# Antibody variants against an ArsR family regulator

The target is an ArsR family transcriptional regulator from Micrococcaceae.

Target sequence: MPKKVRPVDPEWSQDLDAALVAYGTAVRMQILRHLRIKGPSMRYQIAESTGISQSVLVQSLGKLESVGVIEANLPASERSTRALTYSLNRPRAEHLLRLVQKYVHGRGEMPPVPQGQAEIPK

Starting Fv, with heavy (HC) and light (LC) chains each numbered sequentially: VH: EVQLVQSGPEVKKPGASIKVSCRASGYTDGYFDLTWVRQAPGQGLEWMGWIYLKPGVSNSAQKFQGRVTMTTDTSTSTAYMEVRSLRSDDTAVYYCARNDYYESPDDWKSYWGQGTLVTVSS VL: DIVMTQSPLSLPVTLGQPASISCRSSRGLELDDDVDILNWFQQRPGQSPRRLIHNANKRDSGVPDRFSGSGSRTDFTLKISRVEAEDVGVYYCMQDIQQPYTFGQGTKVEIK

Backbone model:
């Protein structure tokens, strides 16, 4: 979170705070990218791929899980006894990213999406 | 209870190799990293690298790449660190450690082996 | 490499009195606006180190509450509110935000 106080904005939703957690640092974006490309992973696999330290990774994975953009394969009570893997929650991650886009574009309207954009491919 | 028990002290000549062992007991699984740190006599601490006990994936500090090898034996829950081409300035106490990074921040603990003194002398 | 500089290097203390150790890093250790990746370790004479503090100000489990950490970015402090005889030893700050992970030079705490 930036230390500078900003005015309250009625268009700022709780999910925009979640989006800043998910996408607001290079480290968390690198973790999300790893999970998108490599699929479900253990912490050491993320560390090996990204070069992120173990201490940073534990804290960043906790923050990402707290906003629902990643999921663990075990409930907290079982994590000390089995292999723990993390996977990307793609619908949640994409939702948050779209909210950022909509907020930044604000009242400066985006072009309408043509009807049938999701039609059966050509 | 987690315990780390290391191999005993050794005296080596320059150019020789040393393999320090660190046996872990009391762990709930093998999917955690062990850190290797050394301390020259009368000096501070120097990080050497980490290894996951299972499956033996490791990363060493660039200073030691080329002459340090980290391995594991999962059947005995033992991590090994080998230092080749020993020099007199490799004289140090070598520690293995587990600095737990539980997802609950109130449960963070560190566990250290007793240290292994390696003396390199002509 | 991130250089960690401790001050003082030798700290004679009186039992029951507070003690304070400073650590400065050559670059910021902030992960984001509210977490600094800074650890404090204690090494009693003849013993292995143990971690006291993680994230600059969070005590590890089982660490007495007379130990506290503070600071942010590049300037950090470990405080002992009331020094006890068992607090004799060498204290190290350490960053593990960026490899190679590096320690300060150590601060030797002795009872005067």
């Amino acid at each position: 979170m930036p230390k500078k106080v900003r005015p309250v904005d009625p268009e700022w939703s709780q999910d925009l705070d979640a989006a800043l957690v998910a996408y607001g640092t290079a480290v968390r974006m690198q973790i999300l990218r790893h999970l998108r490309i490599k699929g479900p992973s253990m912490r050491y696999q993320i560390a090996e791929s990204t070069g992120i330290s173990q201490s940073v990774l534990v804290q960043s994975l906790g923050k990402l899980e707290s906003v629902g953009v990643i999921e663990a394969n075990l409930p907290a009570s079982e994590r000390s006894t089995r292999a723990l893997t993390y996977s990307l929650n793609r619908p949640r991650a994409e939702h948050l990213l779209r909210l950022v886009q909509k907020y930044v574009h604000g009242r400066g309207e985006m072009p309408p999406v043509p009807q049938g954009q999701a039609e059966i491919p050509k | 209870e987690v315990q780390l028990v290391q191999s005993g002290p050794e005296v080596k000549k320059p150019g020789a190799s040393i393999k320090v062992s660190c046996r872990a007991s009391g762990y709930t699984d093998g999917y955690f990293d062990l850190t290797w740190v050394r301390q020259a006599p009368g000096q501070g601490l120097e990080w050497m690298g980490w290894i996951y006990l299972k499956p033996g994936v490791s990363n060493s500090a660039q200073k030691f790449q080329g002459r340090v090898t980290m391995t594991t034996d999962t059947s005995t829950s033992t991590a090994y660190m080998e230092v080749r081409s020993l020099r007199s300035d490799d004289t140090a106490v070598y520690y293995c450690a587990r600095n737990d990074y539980y997802e609950s921040p109130d449960d963070w603990k560190s566990y250290w082996g007793q240290g292994t003194l390696v003396t390199v002398s002509s | 490499d991130i250089v960690m500089t401790q001050s003082p290097l030798s700290l004679p203390v009186t039992l029951g009195q507070p003690a304070s150790i400073s650590c400065r890093s050559s670059r910021g250790l902030e992960l984001d606006d509210d977490v600094d990746i800074l650890n404090w370790f204690q090494q009693r004479p003849g013993q292995s180190p143990r971690r006291l503090i993680h994230n600059a100000n969070k005590r590890d489990s089982g660490v007495p509450d007379r130990f506290s950490g503070s600071g942010s970015r590049t300037d950090f402090t470990l405080k002992i509110s009331r020094v006890e005889a068992e607090d004799v030893g060498v204290y190290y700050c350490m960053q593990d935000i960026q490899q190679p992970y590096t320690f300060g030079q150590g601060t030797k705490v002795e009872i005067k």

All structures and binding changes here are computed predictions, unconfirmed by measurement.

## CDR-H2 and the light-chain loops

Is predicted binding weaker or stronger with HC p.Tyr52Lys and LC p.Asp96Ile? In the starting design, our first reference, HC Tyr52 rests against target Tyr44, and LC Asp96 makes a backbone hydrogen bond with target Ser53.

Result: Much weaker, with no reliable pose. Losing the ring may cost packing, and isoleucine may suit the polar serine site poorly, but their effects cannot be separated.

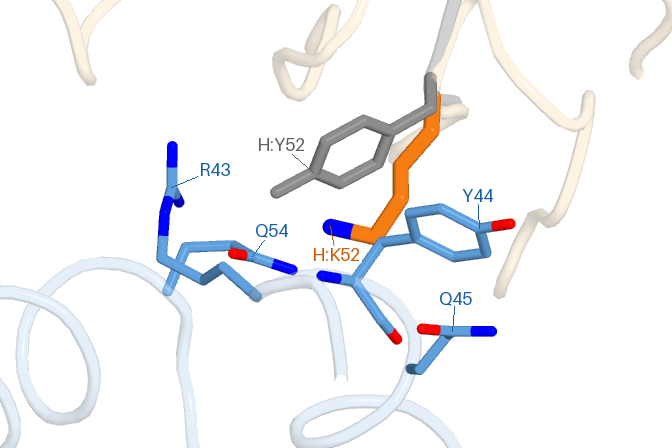
HC p.Tyr52Lys, laid onto the earlier pose near target Arg43, Tyr44 and Gln54, with the old side chain gray, the new one orange and target residues blue. In every panel, a dashed line is a polar contact in that particular model; only those that persist from model to model count as bonds in the text.

Would a variant with LC p.Asp32Tyr, p.Asp33Leu and p.Asp34Phe be expected to outcompete the reference? In CDR-L1, Asp32 forms salt bridges with target Arg28 and Lys63, Asp34 pairs with that lysine too, and Asp33 grazes target Met1 and Pro2.

Result: No, it would plausibly lose by a wide margin. No convincing complex emerges, probably because greasy side chains cannot balance this positively charged patch.

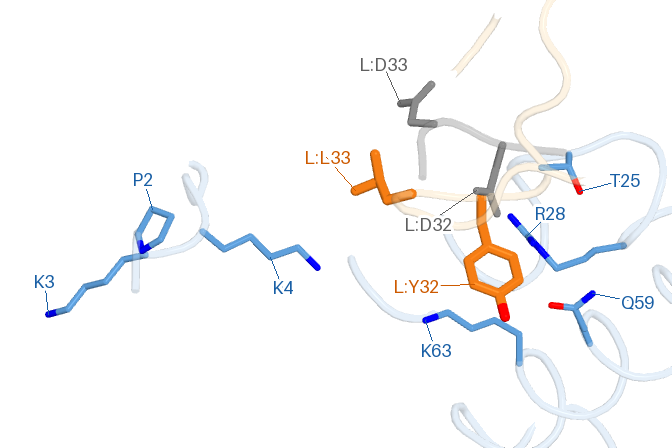
LC p.Asp32Tyr and p.Asp33Leu near target Lys4, Arg28 and Lys63.

Do LC p.Asp32Ser, p.Ile37Thr and p.Tyr101Phe leave predicted affinity intact? LC Asp32 pairs with target Arg28 and Lys63, LC Ile37 brushes target Ser55, Val56 and Gln59, and LC Tyr101 lies against target Ser53.

Result: No, predicted affinity drops, and the pose is uncertain. Another loss of LC Asp32 suggests its charge matters, although the shortened side chain at LC 37 or the missing hydroxyl at LC 101 could contribute.

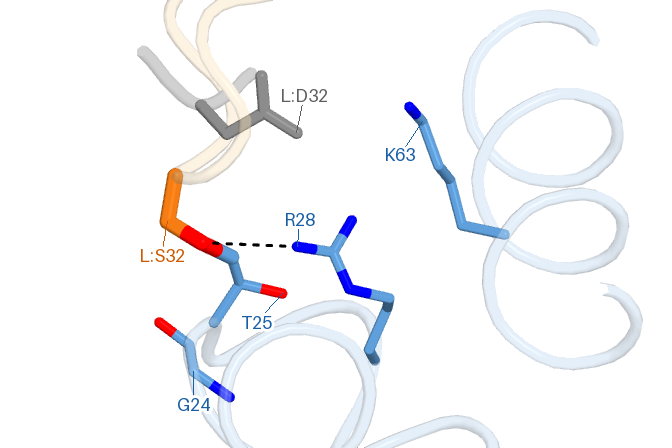
LC p.Asp32Ser near target Thr25, Arg28 and Lys63.

## CDR-H1, CDR-H3 and neighboring contacts

Should HC p.Asp29Gln and p.Val57Met go into affinity maturation? HC Asp29 touches target Thr81, and HC Val57 touches target Tyr44.

Result: Optional; predicted binding seems unaffected, so the reference stays. Both contacts survive, HC Met57 also reaches target Glu48, and HC Tyr31 picks up target Arg82. These additions apparently contribute little.

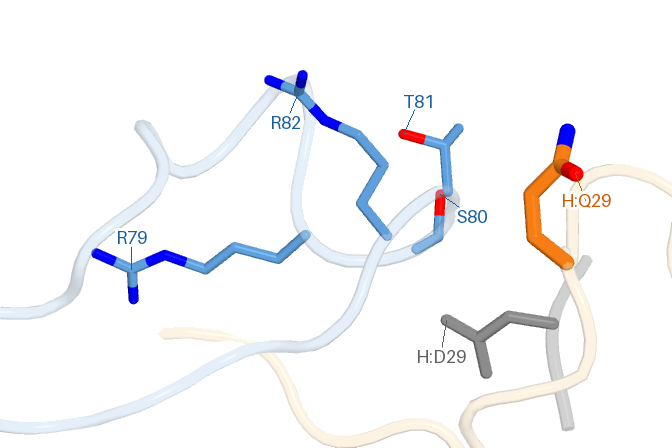
HC p.Asp29Gln near target Arg79, Ser80, Thr81 and Arg82.

Up, down or flat: where does modelled binding go with HC p.Asp33Leu, HC p.Trp108Leu and LC p.Asp96Tyr? HC Asp33 forms a salt bridge with target Arg43, HC Trp108 covers target Val58 and Gln59, and LC Asp96 hydrogen-bonds with target Ser53.

Result: Sharply down, with no dependable pose. Leucine probably covers less surface than tryptophan, and tyrosine may crowd the LC 96 site, but no single change can be blamed.

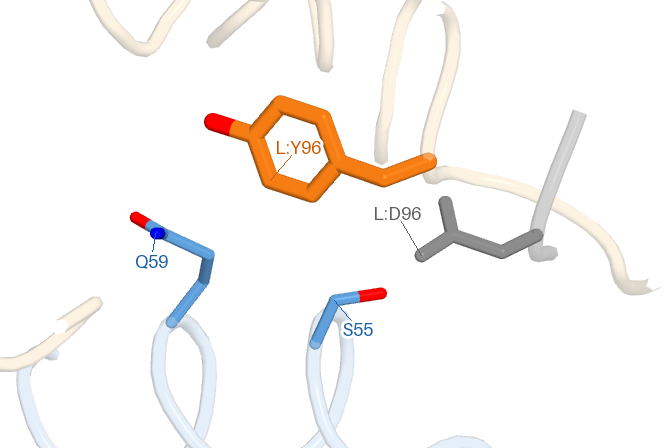
LC p.Asp96Tyr near target Ser55 and Gln59.

Does LC p.Leu31Thr make the antibody bind better in the model? LC Leu31 sits against target Val56.

Result: No, predicted binding stays about the same, and the change is dropped. Threonine keeps the valine contact. Target Arg28 switches from LC Asp32 to LC Asp33, while LC Asp34 loses target Lys63 and LC Tyr101 loses target Ser53. The acidic loop seems able to rearrange its pairings.

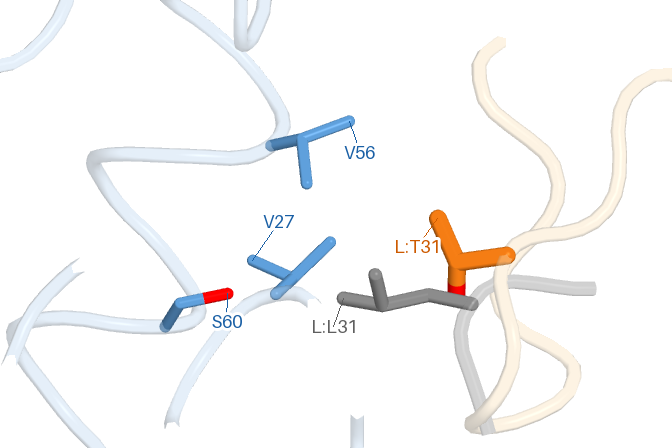
LC p.Leu31Thr near target Val27, Val56 and Ser60.

Is predicted binding weaker or stronger with HC p.Tyr102Gly? This CDR-H3 tyrosine only skims target Val58.

Result: Stronger, and this variant becomes the reference. Glycine makes no lasting target contact, but neighboring HC Glu103 now meets target Ala76. Removing a bulky, little-used ring may let the loop settle more favorably.

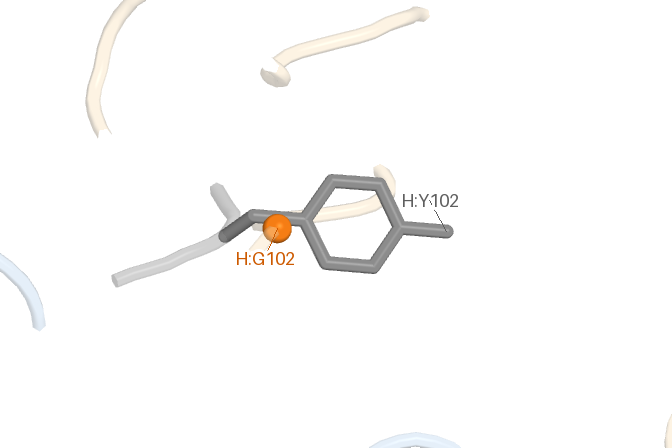
HC p.Tyr102Gly, with no target residue close enough to draw.

Would a variant with HC p.Tyr31Met, p.Asp33Leu and p.Tyr101Ser be expected to outcompete the reference? HC Tyr31 contacts target Met42 and Ala83, HC Asp33 now touches target Gln54, and HC Tyr101 lies across target Arg43, Ser55 and Val58.

Result: Plausibly not; they look evenly matched, and the reference stays. HC Met31 meets target Met42 and Tyr44, and HC Leu33 keeps target Gln54, while HC Ser101 hardly reaches the ring's former partners. HC Glu103 leaves target Ala76 for Leu84 and a salt bridge with Arg43, perhaps offsetting the lost packing.

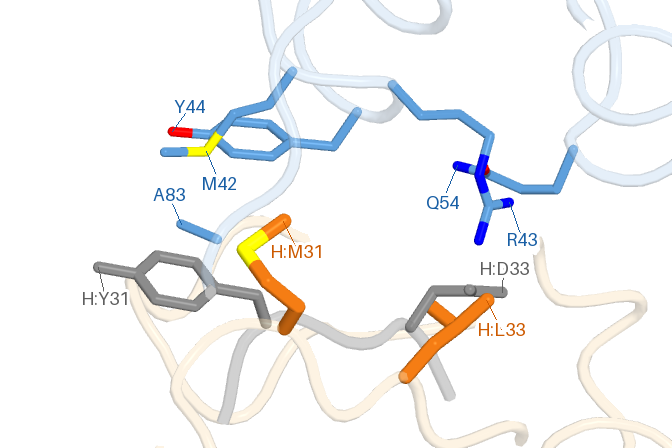
HC p.Tyr31Met and p.Asp33Leu near target Met42, Arg43, Tyr44, Gln54 and Ala83.

## The Tyr44 patch and the interface rim

Do HC p.Tyr52Phe and LC p.Asp33Glu leave predicted affinity intact? HC Tyr52 contacts target Tyr44 and Gln54, hydrogen-bonding with the latter. LC Asp33 has no regular partner.

Result: Predicted affinity actually increases, and both changes enter the reference. HC Phe52 loses the hydrogen bond but keeps both neighbors and adds target Arg43, while HC Trp50 gains target Ala47. LC Glu33 remains unpartnered. Better ring packing is plausible, though neither change is tested alone.

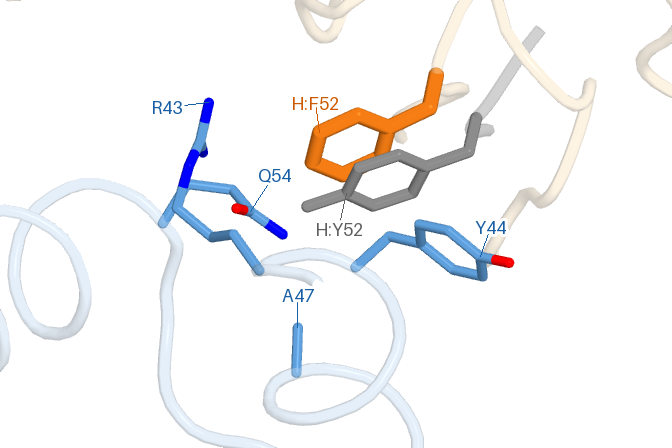
HC p.Tyr52Phe near target Arg43, Tyr44, Ala47 and Gln54.

Should HC p.Asp29Phe and LC p.Val35Thr go into affinity maturation? HC Asp29 touches target Ser80 and Thr81, and LC Val35 grazes target Gln59.

Result: Optional; predicted binding seems unchanged, and neither is kept. HC Phe29 loses steady contact and HC Trp50 leaves target Ala47. LC Thr35 hydrogen-bonds with target Lys63, and LC Tyr101 with the backbone of target Gln54. Gains and losses may cancel.

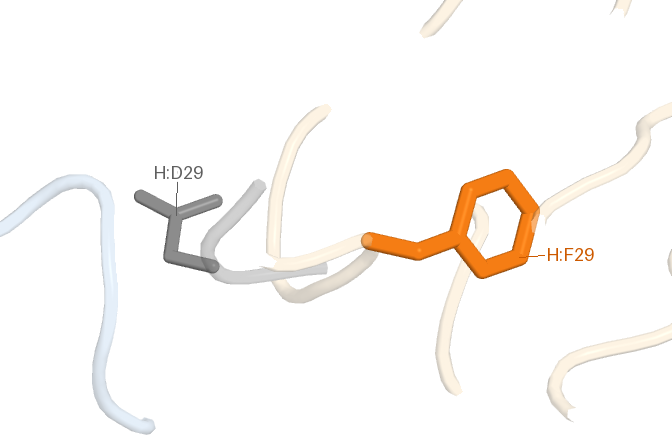
HC p.Asp29Phe, with the old binder laid onto the new pose and no target residue close enough to draw.

Up, down or flat: how does HC p.Lys109Ile affect modelled binding? This CDR-H3 lysine has no consistent contact with the target.

Result: Flat, so the reference stays. Isoleucine finds no partner either, which probably explains why removing the charge matters so little.

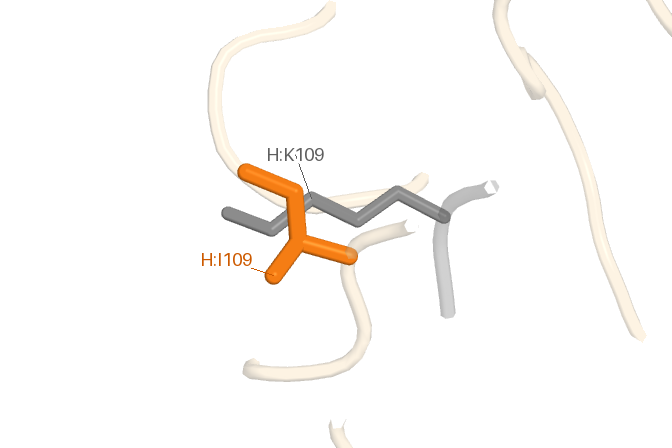
HC p.Lys109Ile, with no target residue close enough to draw.

Does HC p.Phe52Leu make the antibody bind better in the model? The ring of HC Phe52 nestles against target Arg43, Tyr44 and Gln54.

Result: No, it is predicted to bind far worse, and no trustworthy pose is found. This isolated change suggests that hydrophobicity alone is insufficient: the site seems to need the broad, flat face that phenylalanine and tyrosine share.

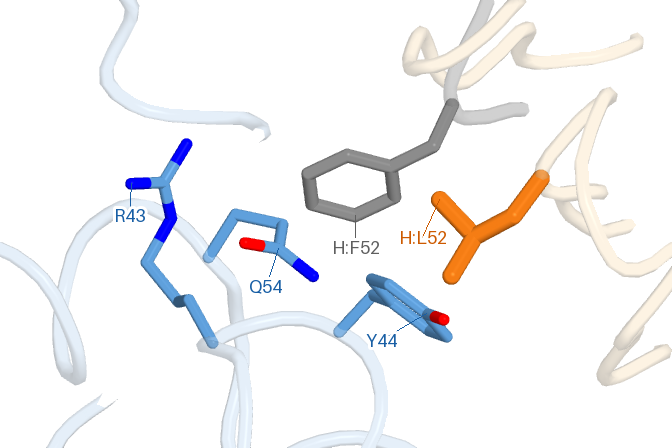
HC p.Phe52Leu near target Arg43, Tyr44 and Gln54.

## Around target Ala47, Gln54 and Gln59

Is predicted binding weaker or stronger with HC p.Trp50Asn, HC p.Val57Arg and LC p.Val35Tyr? HC Trp50 touches target Ala47, HC Val57 touches target Tyr44, and LC Val35 brushes target Gln59.

Result: Weaker. HC Arg57 forms a salt bridge with target Glu48 and LC Tyr35 hydrogen-bonds with target Gln59, but HC Asn50 has no steady partner. The pose shifts, and HC Asp33 and Phe52 lose target Arg43. The new polar bonds apparently cannot repay the disruption.

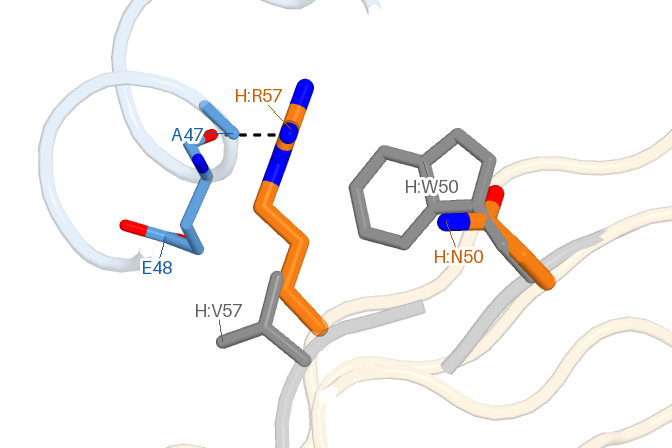
HC p.Val57Arg and p.Trp50Asn near target Ala47 and Glu48, with the old binder laid onto the new pose.

Would a variant with HC p.Tyr31Lys, p.Phe52Ile and p.Tyr101Val be expected to outcompete the reference? HC Tyr31 contacts target Met42, Arg82 and Ala83; HC Phe52 contacts target Arg43, Tyr44 and Gln54; and HC Tyr101 contacts target Ser55 and Val58.

Result: No, it would plausibly lose. HC Lys31 just grazes target Ala83, HC Ile52 retains only target Tyr44, and HC Val101 meets target Gln54 and Val58. The bonds from HC Asp33 to target Arg43 and LC Asn55 to target Gln59 disappear. Given the leucine result, losing the HC 52 ring is a likely contributor.

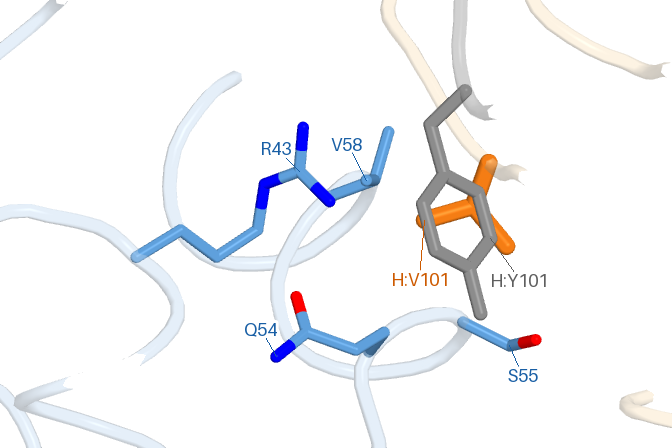
HC p.Tyr101Val near target Arg43, Gln54, Ser55 and Val58, with the old binder laid onto the new pose.

Do HC p.Asp33Gln, HC p.Leu53Pro and LC p.Asn57Tyr leave predicted affinity intact? HC Asp33 pairs with target Arg43 and touches target Gln54, while the other two lack steady contacts.

Result: Predicted affinity actually rises, and all three join the reference. HC Gln33 keeps target Gln54 without the salt bridge, and HC Phe52 leaves target Arg43. HC Tyr31 gains target Tyr44, and HC Glu103 forms a salt bridge with target Arg79. The new proline and tyrosine stay unpartnered. Proline may favorably shape CDR-H2, but the credit cannot be assigned.

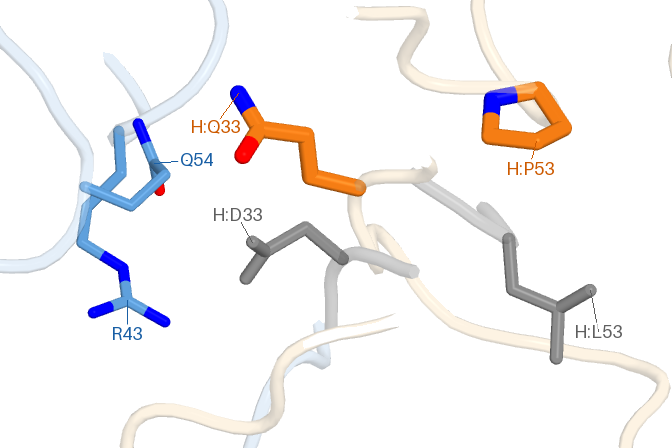
HC p.Asp33Gln and p.Leu53Pro near target Arg43 and Gln54.

Should HC p.Tyr31Leu and p.Phe52Gln go into affinity maturation? HC Tyr31 lies against target Met42 and Tyr44, and HC Phe52 against target Tyr44, Ala47 and Gln54.

Result: No; they seem to undermine predicted binding severely. HC Leu31 loses steady contact, HC Gln52 keeps only target Tyr44, and the salt bridge from HC Glu103 to target Arg79 breaks. Removing both rings probably strips much of the packing around target Tyr44.

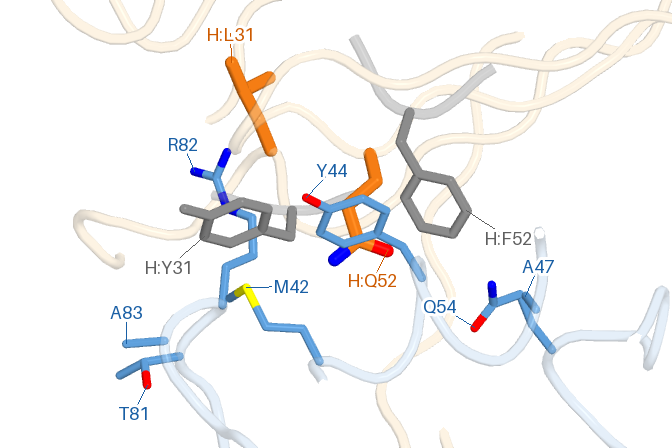
HC p.Phe52Gln and p.Tyr31Leu near target Met42, Tyr44, Ala47 and Gln54.

## What the target asks of a binder

The best design carries HC p.Asp33Gln, p.Tyr52Phe, p.Leu53Pro and p.Tyr102Gly, with LC p.Asp33Glu and p.Asn57Tyr. It is predicted to bind far better than the start, with moderate confidence in its interface.

Final sequence: VH: EVQLVQSGPEVKKPGASIKVSCRASGYTDGYFQLTWVRQAPGQGLEWMGWIFPKPGVSNSAQKFQGRVTMTTDTSTSTAYMEVRSLRSDDTAVYYCARNDYGESPDDWKSYWGQGTLVTVSS VL: DIVMTQSPLSLPVTLGQPASISCRSSRGLELDEDVDILNWFQQRPGQSPRRLIHNAYKRDSGVPDRFSGSGSRTDFTLKISRVEAEDVGVYYCMQDIQQPYTFGQGTKVEIK

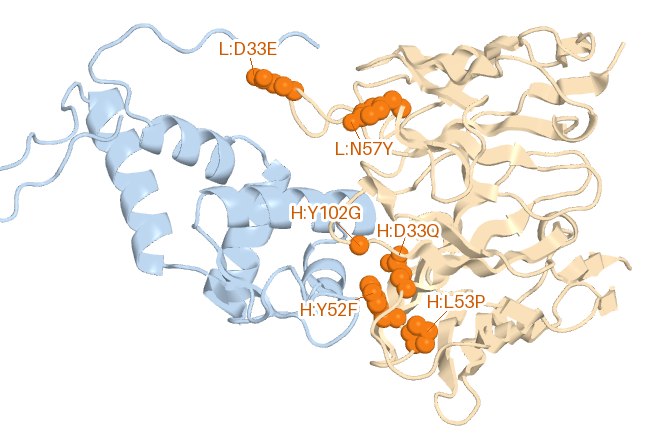
The final complex, with the target pale blue, the binder pale orange and side chains that differ from the start as orange spheres.

Most clearly, the predictions favor an aromatic ring at HC 52, against target Tyr44, Ala47 and Gln54. Every variant without one fares worse. HC Tyr31, Trp50, Pro55 and Val57 complete this patch, and HC Trp108 covers target Ser55, Val58 and Gln59. Nearby, glycine is preferred to tyrosine at HC 102, and HC 33 needs no charge.

The predictions also favor acids facing the target's basic residues: LC Asp32 at Arg28 and Lys63, and HC Glu103 at Arg79. Hydrogen bonds join LC Asp96, Gln99 and Tyr101 to the target stretch from Gly51 to Ser55, and LC Asn55 to target Gln59. Support for these residues comes from modelled contacts or combined changes, so it is less direct.

HC 29, HC 109 and LC 31 tolerate the substitutions tried, without predicted gain. The models argue against making the CDR-L1 acids or LC Asp96 hydrophobic, trading the packing of HC Trp50 and Val57 for polar contacts, and above all removing the ring at HC 52.